# Designing a minibinder against SixA

The target is SixA from Cyclobacteriaceae, a phosphohistidine phosphatase, which removes phosphate from histidine side chains.

Target sequence: MKQLFLLRHGEAGFSQGSDFQRQLTEKGRENLVRMGKSLDKKLKSVDLMYCSTAQRTMETADLIGKYITIKESMFTKVIYHGDMGDMIALLEKTSSSVDSCLLVGHNPTISLLLAHLSDENYLGLQPGMMAVIDLEISEWKMIGFGTGILKEIIQ

The 70-residue starting minibinder: QSFFDGFSPRGRQILDDVYDLDPDSVKRLSPARRRIVERALAILRRSGVDSPEARQLIERAKALLAKPTQ

Structure prediction before any mutation:
């Protein structure tokens, strides 16, 4: 059994400059802290995090990491510029010793991934929402369409 | 706040999805993402809203739609 957590970064500011450098708003940070405190009783750790290198996703991961233990992290721009297929390719290569994986990314891509894995209609994750997916697989290379069950949305 | 508060919950989600998608990082646009961007542009044009945020999102949507299909 594998478990996947899909986290959309928190609310970020409107920027006239670089999208990559957009920071979380004060409200976005406050909401993530609130969600992180509620996680303390639901989720203690994840074995591996994949996180986009955009400022807003890095800030999100930093805040959440104060409330759950992230055993290993991989930061990659592939999550910033990639499509759903790139997310699946990344997850497929995950070591079989990893039982729980967190992916911190962006819409619409992360929400398309949720819909694809769970065989559900598109449900757009709001900023800072976390989807909890139980994957009916024994190895990450088996991840694909309809292999997951959406258990919960946390925010 | 506040720009998004002027739209229905469904409209907000569609616009917010496009706001999260950087045209400078995207080389090709999948059919699924293209449909989302097209809906966002239609919502913006129909709304008649003329604000810096609306203009930025319209230009972003146009830039995304100019990408080749994946």
């Amino acid at each position: 059994m594998k478990q996947l957590f899909l986290l959309r970064h928190g609310e970020a500011g409107f920027s006239q400059g670089s999208d990559f450098q957009r920071q979380l708003t004060e409200k976005g940070r406050e909401n993530l802290v609130r969600m992180g405190k509620s996680l303390d009783k639901k989720l203690k750790s994840v074995d591996l995090m994949y996180c986009s290198t955009a400022q807003r996703t890095m800030e999100t991961a930093d805040l959440i990491g104060k409330y759950i233990t992230i055993k290993e992290s991989m930061f990659t721009k592939v999550i910033y510029h990639g499509d759903m297929g790139d997310m699946i390719a990344l997850l497929e290569k995950t070591s079989s010793s990893v039982d729980s994986c967190l992916l911190v990314g962006h819409n619409p891509t992360i929400s398309l991934l949720l819909a694809h894995l769970s065989d559900e209609n598109y449900l757009g994750l709001q900023p800072g929402m976390m989807a909890v997916i139980d994957l009916e697989i024994s190895e990450w290379k088996m991840i694909g369409f309809g292999t997951g069950i959406l258990k919960e949305i946390i925010q | 706040q506040s720009f998004f508060d002027g739209f229905s919950p469904r409209g907000r989600q569609i616009l917010d999805d496009v706001y999260d998608l950087d045209p400078d990082s995207v080389k090709r646009l999948s059919p699924a993402r293209r449909r989302i961007v097209e809906r966002a542009l239609a919502i913006l044009r129909r709304s008649g809203v003329d604000s810096p945020e609306a203009r930025q999102l319209i230009e972003r949507a146009k830039a995304l739609l100019a990408k080749p299909t994946q």

The site is built mostly from loops. At its center, the target's R8, R22 and R56 form a basic pocket with H9, H106 and N107. The target's F14 lies to one side, while its Y80, D83, P108 and L112 offer another surface. The binder lays helix 2 across the pocket, with the following loop and helices 3 and 4 on the flanks.

All structures and outcomes here come from a prediction model rather than an assay. Each candidate is made from the current lead, the best design so far, and compared with it.

## Helix 2 and the basic pocket

The first candidate changes D to Q at position 16 and D to K at position 20, and predicted affinity falls sharply. In the starting design, binder D16 pairs with target R8, while binder D20 forms salt bridges with the target's R8, R22 and R56 and hydrogen bonds to its H9 and N107. The model cannot place the edited binder reliably. A lysine among those arginines is the likely problem, though the edits are not tested separately.

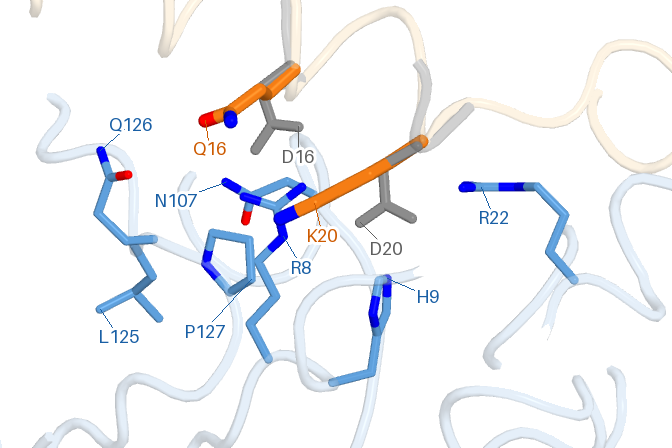
D20K and D16Q laid onto the earlier pose, with old side chains gray, new ones orange, and target residues including R8, H9, R22 and N107 blue. In every panel, a dashed line is a polar contact in that particular model; the text counts only contacts that most of the models share.

Changing I to T at position 14, in helix 2, is predicted to be advantageous, and this candidate becomes the current lead. Neither side chain makes lasting contact with the target, so the contacts do not explain the gain.

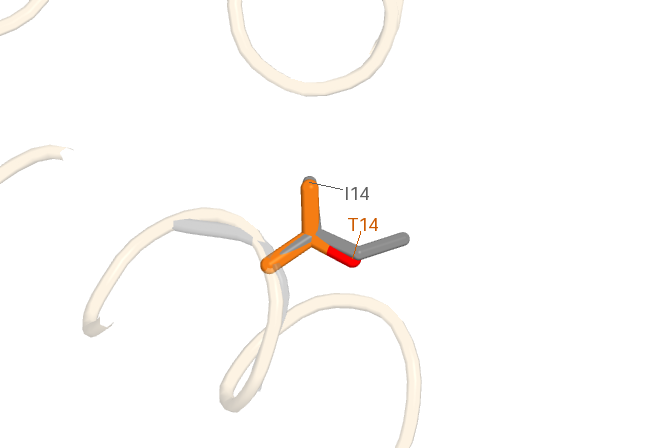
I14T, with no target residue near enough to be drawn.

## The N-terminus and helix 3

With Q to L at position 1 and R to N at position 33, the binder underperforms in silico. Its N-terminal residue goes from grazing target E11 to packing against target F14. In helix 3, R33 rests on the target's D83 and P108 and forms a salt bridge with D83, whereas the shorter asparagine only brushes that surface. Binder I36 also loses contact with target Y122. A looser helix 3 could account for the decline, but the leucine may share the blame.

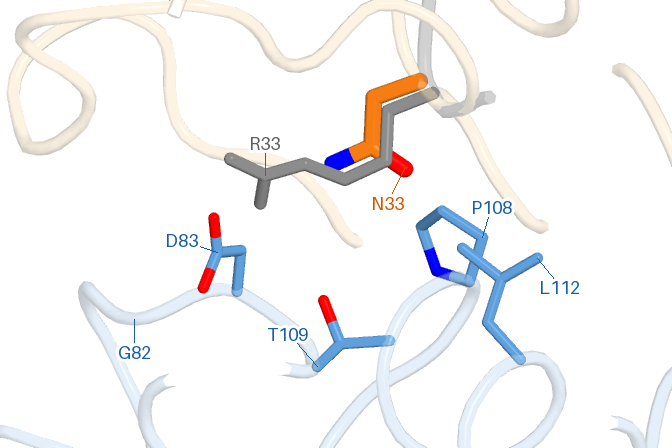
R33N beside target D83, P108, T109 and L112.

## The pocket and the F14 edge

Next come Y to A at position 19, D to Y at position 20 and E to F at position 53. This binder is far less likely to bind, by the model, and finds no dependable pose. In the lead, binder Y19 packs against the target's F14 and R22 and hydrogen bonds to the backbone of its G13 and F14; binder E53, in helix 4, also touches F14. Any of the edits could contribute, but a bulky, neutral ring seems a poor substitute for the carboxylate of D20 among the arginines.

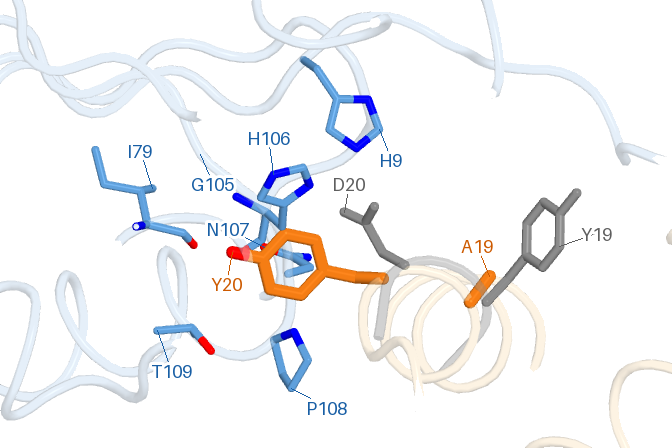
D20Y and Y19A laid onto the earlier pose, near target H9, H106, N107 and P108.

Predicted affinity rises with D to S at position 16 and Y to Q at position 19, and both are carried forward. Binder S16 replaces the salt bridge to target R8 with side-chain and backbone hydrogen bonds, and binder D17 now pairs with that arginine. Binder Q19 gives up the tyrosine's side-chain hydrogen bonds but keeps the packing on target F14 and R22 and the backbone bond to R22. Binder Q13 also gains a hydrogen bond to the backbone of target L125. Smaller side chains may let helix 2 settle better, though neither edit can be credited alone.

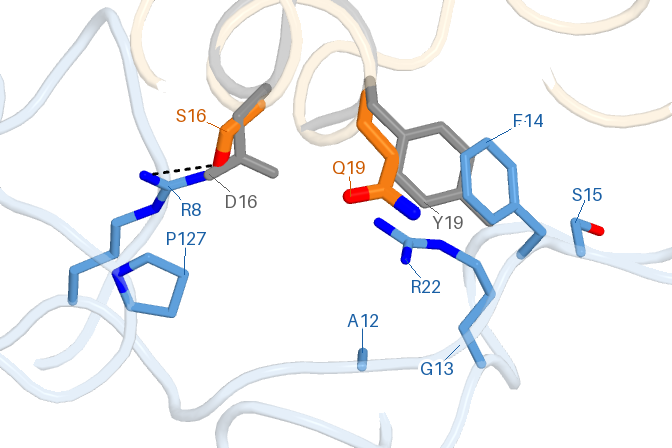
Y19Q and D16S with target R8, G13, F14 and R22.

## The loop after helix 2

A candidate with Q to S at position 1, L to I at position 21 and S to A at position 25 outperforms the lead in silico and replaces it. Binder S1 has less contact with target E11 than the glutamine had. In the loop, I21 packs on target P108 as the leucine did, and A25 keeps target Y80 while losing H81. No new contact explains the gain, although small or nonpolar side chains plausibly suit these proline and tyrosine rings.

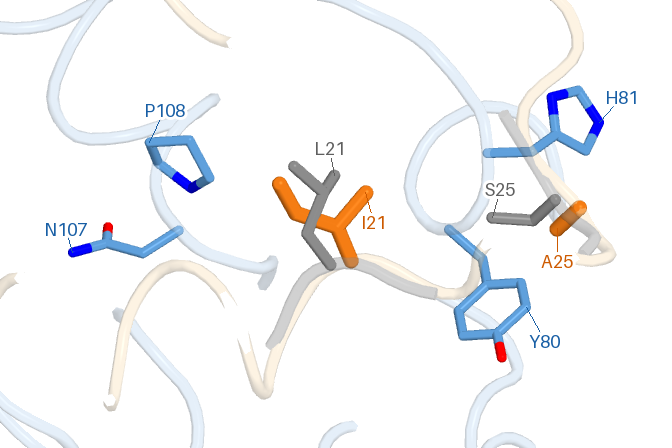
S25A and L21I with target Y80, H81, N107 and P108.

## Helices 3 and 4

Together, R to H at position 28, A to G at position 40 and Q to E at position 56 are predicted to be tolerated, with no clear gain, so the lead stays. Binder positions 28, in the loop, and 40, in helix 3, make no steady contact before or after. In helix 4, position 56 trades a hydrogen bond to the backbone of target S15 for packing on target F14, as glutamate lacks the amide donor. Binder D20 adds a hydrogen bond to target H106.

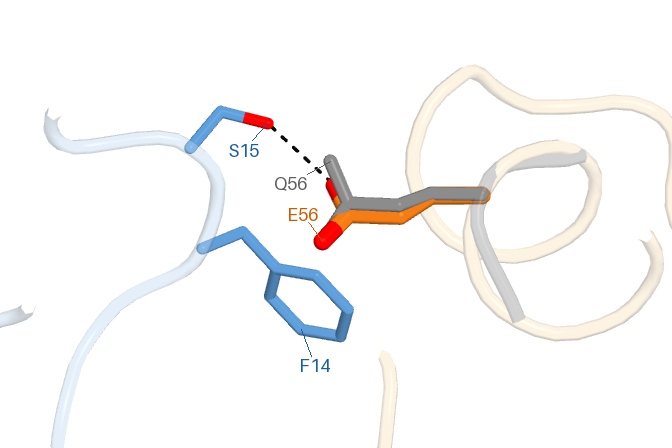
Q56E beside target F14 and S15.

The single edit I to R at position 58 is predicted to be severely damaging. Binder I58, in helix 4, has no stable contact with the target, yet the arginine variant cannot be docked with confidence. The isoleucine may support the binder's own fold, which a long charged side chain could disrupt.

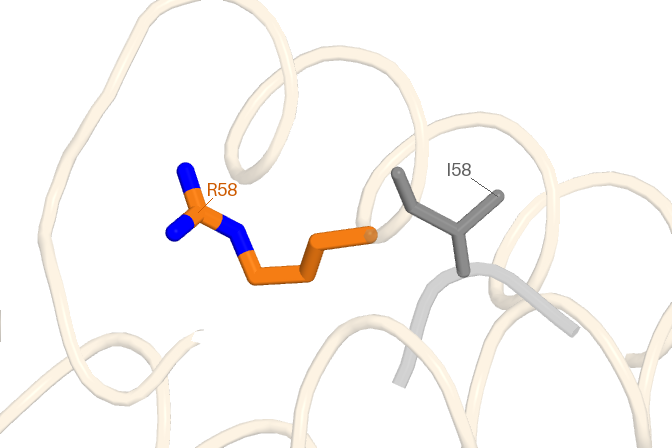
I58R laid onto the earlier pose, with no target residue close enough to show.

Changing R to T at position 33 leaves predicted affinity about level and is not kept. In this lead, binder R33 packs on target D83 and P108 without its earlier salt bridge, and threonine retains only P108. The contact with D83 therefore appears dispensable.

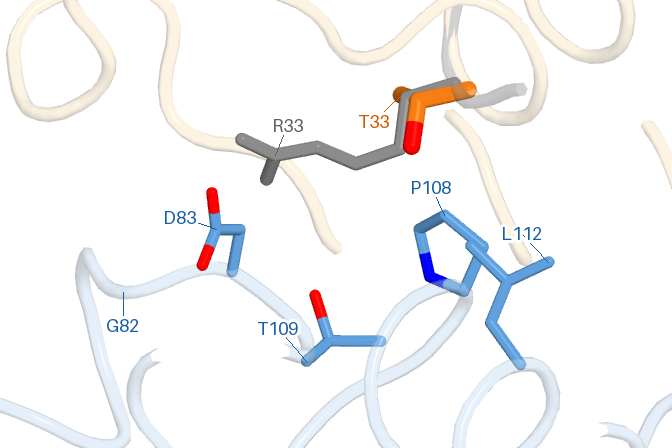
R33T with target D83, P108, T109 and L112.

The same R to T at position 33, joined by E to A at position 59, also performs on a par with the lead in silico and is set aside. Threonine again rests on target P108, and position 59, in helix 4, stays clear of the target with either side chain.

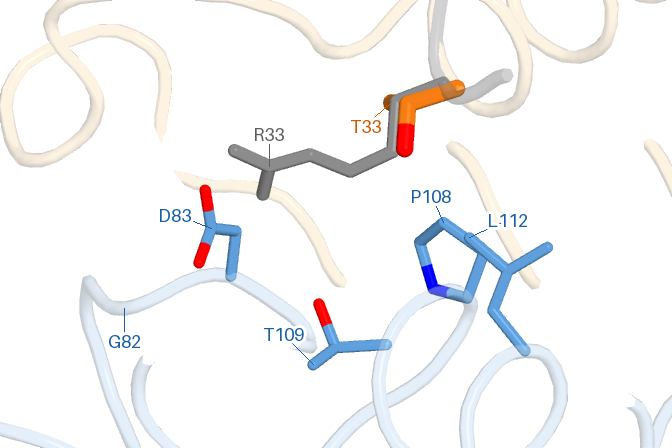
R33T in this paired candidate, near target D83, P108 and L112.

## Around F14, Y80 and the pocket

Predicted affinity drops steeply with Q to I at position 19, A to L at position 25 and S to P at position 30. In the lead, these binder positions respectively lie against target F14 and R22, pack on target Y80, and graze target D83. The variant has no reliable pose. Branching in helix 2, extra bulk against Y80 and a stiffened loop are all possible causes.

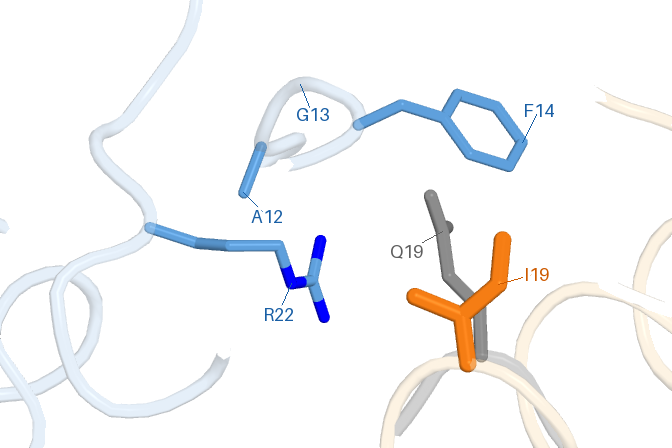
Q19I laid onto the earlier pose, with target A12, G13, F14 and R22.

Three edits in helix 4, Q to E at position 56, R to K at position 60 and A to K at position 63, are predicted to be roughly neutral and are not adopted. Binder E56 again exchanges target S15 for F14. Binder K60 preserves the salt bridge to target D19 and no longer sits close to the like charge of target R22, while position 63 remains out of contact. Binder D20 gains a backbone hydrogen bond to target R56. Either basic residue seems adequate at position 60.

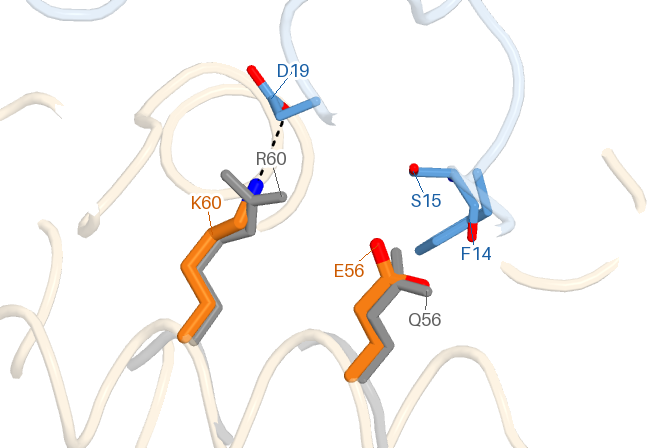
Q56E and R60K with target F14, S15 and D19.

With F to H at position 3, D to T at position 20 and E to R at position 53, the binder is much less likely to bind, by the model, and its placement becomes uncertain. In the lead, binder F3, in helix 1, and E53 both pack on target F14. Threonine cannot reproduce the salt bridges of binder D20. Every replacement of that aspartate has fared badly, which suggests that the pocket needs its charge, although other edits were always present.

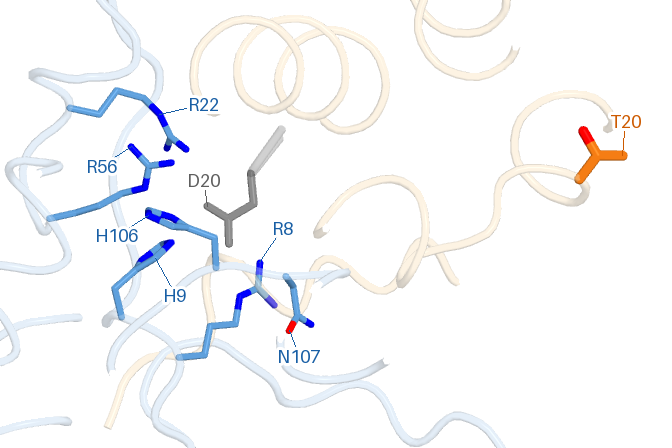
D20T laid onto the earlier pose, among target R8, H9, R22, R56, H106 and N107.

## The P108 and Y80 surface

Changing I to M at position 36 underperforms in silico. Both side chains pack on target P108, but the neighbors rearrange: binder D17 loses target P108, A32 loses target L112, and R33 loses target D83. New contacts, including binder D5 with target K27 and binder R33 with target T109, apparently do not compensate. The compact, branched isoleucine may seat helix 3 better than flexible methionine.

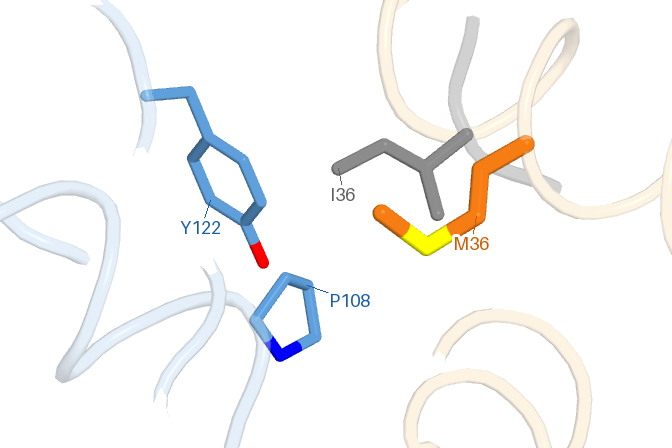
I36M beside target P108 and Y122.

For A to K at position 25, the predicted damage is large. The lysine still packs on target Y80, so no lost contact explains it. Serine and alanine are both accommodated, while lysine alone and leucine in combination fare poorly, suggesting that this loop position has little room.

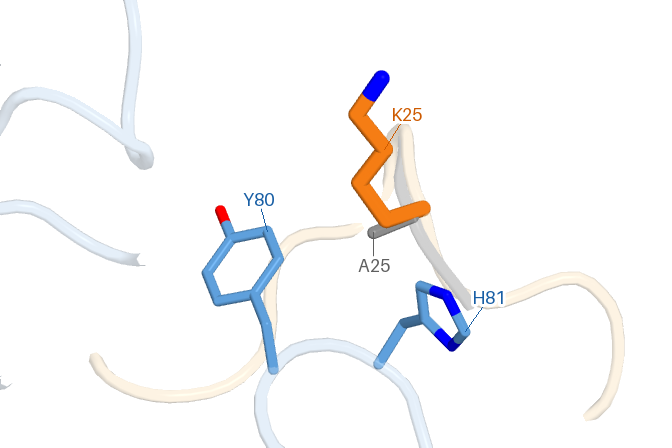
A25K against target Y80 and H81.

Combining I to T at position 21 with E to K at position 53 lowers predicted affinity greatly. Binder T21 hydrogen bonds to the backbone of target N107 instead of packing on P108, while K53 still touches target F14. Binder D20 loses its salt bridge to target R22, and binder R33 leaves P108. The new hydrogen bond may be a poor trade for nonpolar packing, but the charge reversal could also matter.

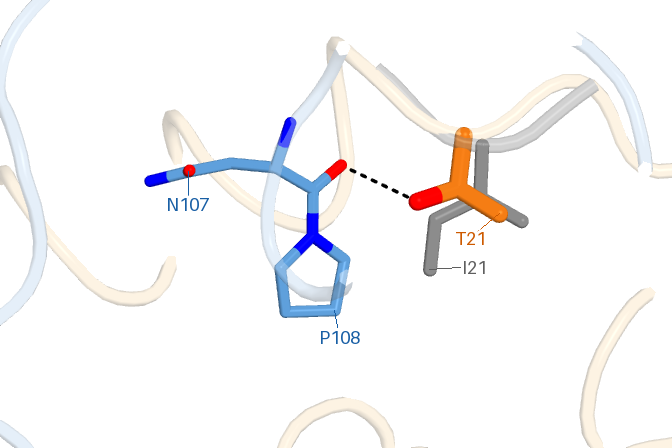
I21T with target N107 and P108.

## Helices 1 and 4

The candidate with S to E at position 2 and Q to E at position 56 is less likely to bind, by the model. Position 2, in helix 1, touches the target in neither form. The pose shifts, and binder E56 loses the bond to target S15 without picking up F14. Since E56 is tolerated in other combinations, the cause may be E2 or the two added charges together.

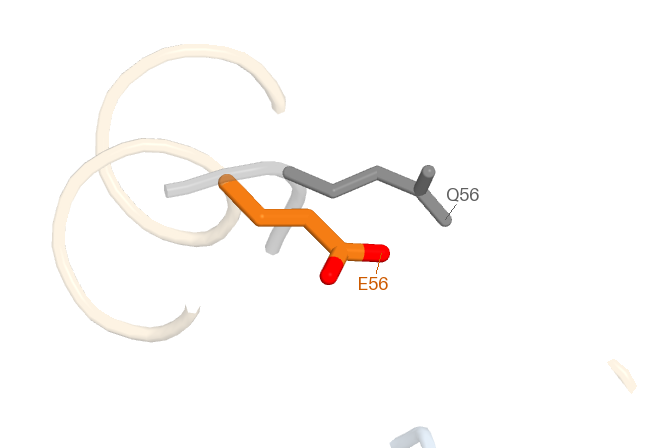
Q56E with the old binder laid onto the new pose and no target residue within drawing range.

## What SixA wants from a binder

The best design carries Q1S, I14T, D16S, Y19Q, L21I and S25A. It far outperforms the start in silico, and its interface is predicted with confidence.

Final sequence: SSFFDGFSPRGRQTLSDVQDIDPDAVKRLSPARRRIVERALAILRRSGVDSPEARQLIERAKALLAKPTQ

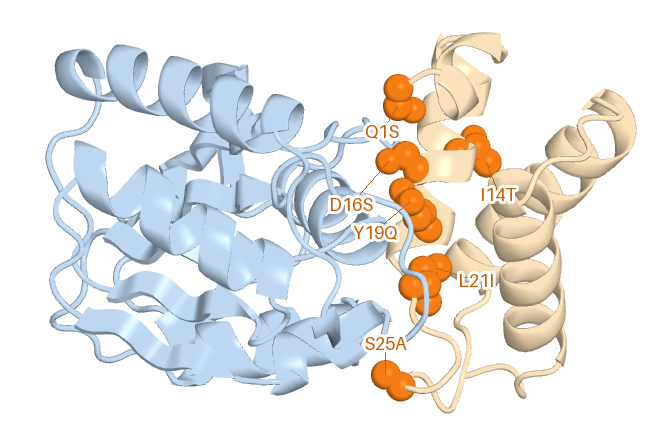
The final complex, with the target pale blue, the binder pale orange and side chains that differ from the start as orange spheres.

The predictions favor an aspartate at binder position 20, facing the target's R8, R22 and R56. Around it, binder D17 engages target R8, N107 and Y122, and the polar pair S16 and Q19 is preferred to the original aspartate and tyrosine. On the flank, they favor branched nonpolar residues at binder positions 21 and 36 against target P108, and a small residue at position 25 against target Y80.

Binder position 33 accepts arginine or threonine, and position 60 accepts arginine or lysine opposite target D19. The best design also surrounds target F14 with binder F3, F4, Q19, E53 and L57, though their separate contributions are untested. Away from the interface, the model prefers threonine at position 14 and isoleucine at position 58.

The predictions argue against replacing binder D20, enlarging position 25, or putting methionine at 36 or arginine at 58. With less certainty, they also discourage a polar residue at 21 and a positive charge at 53.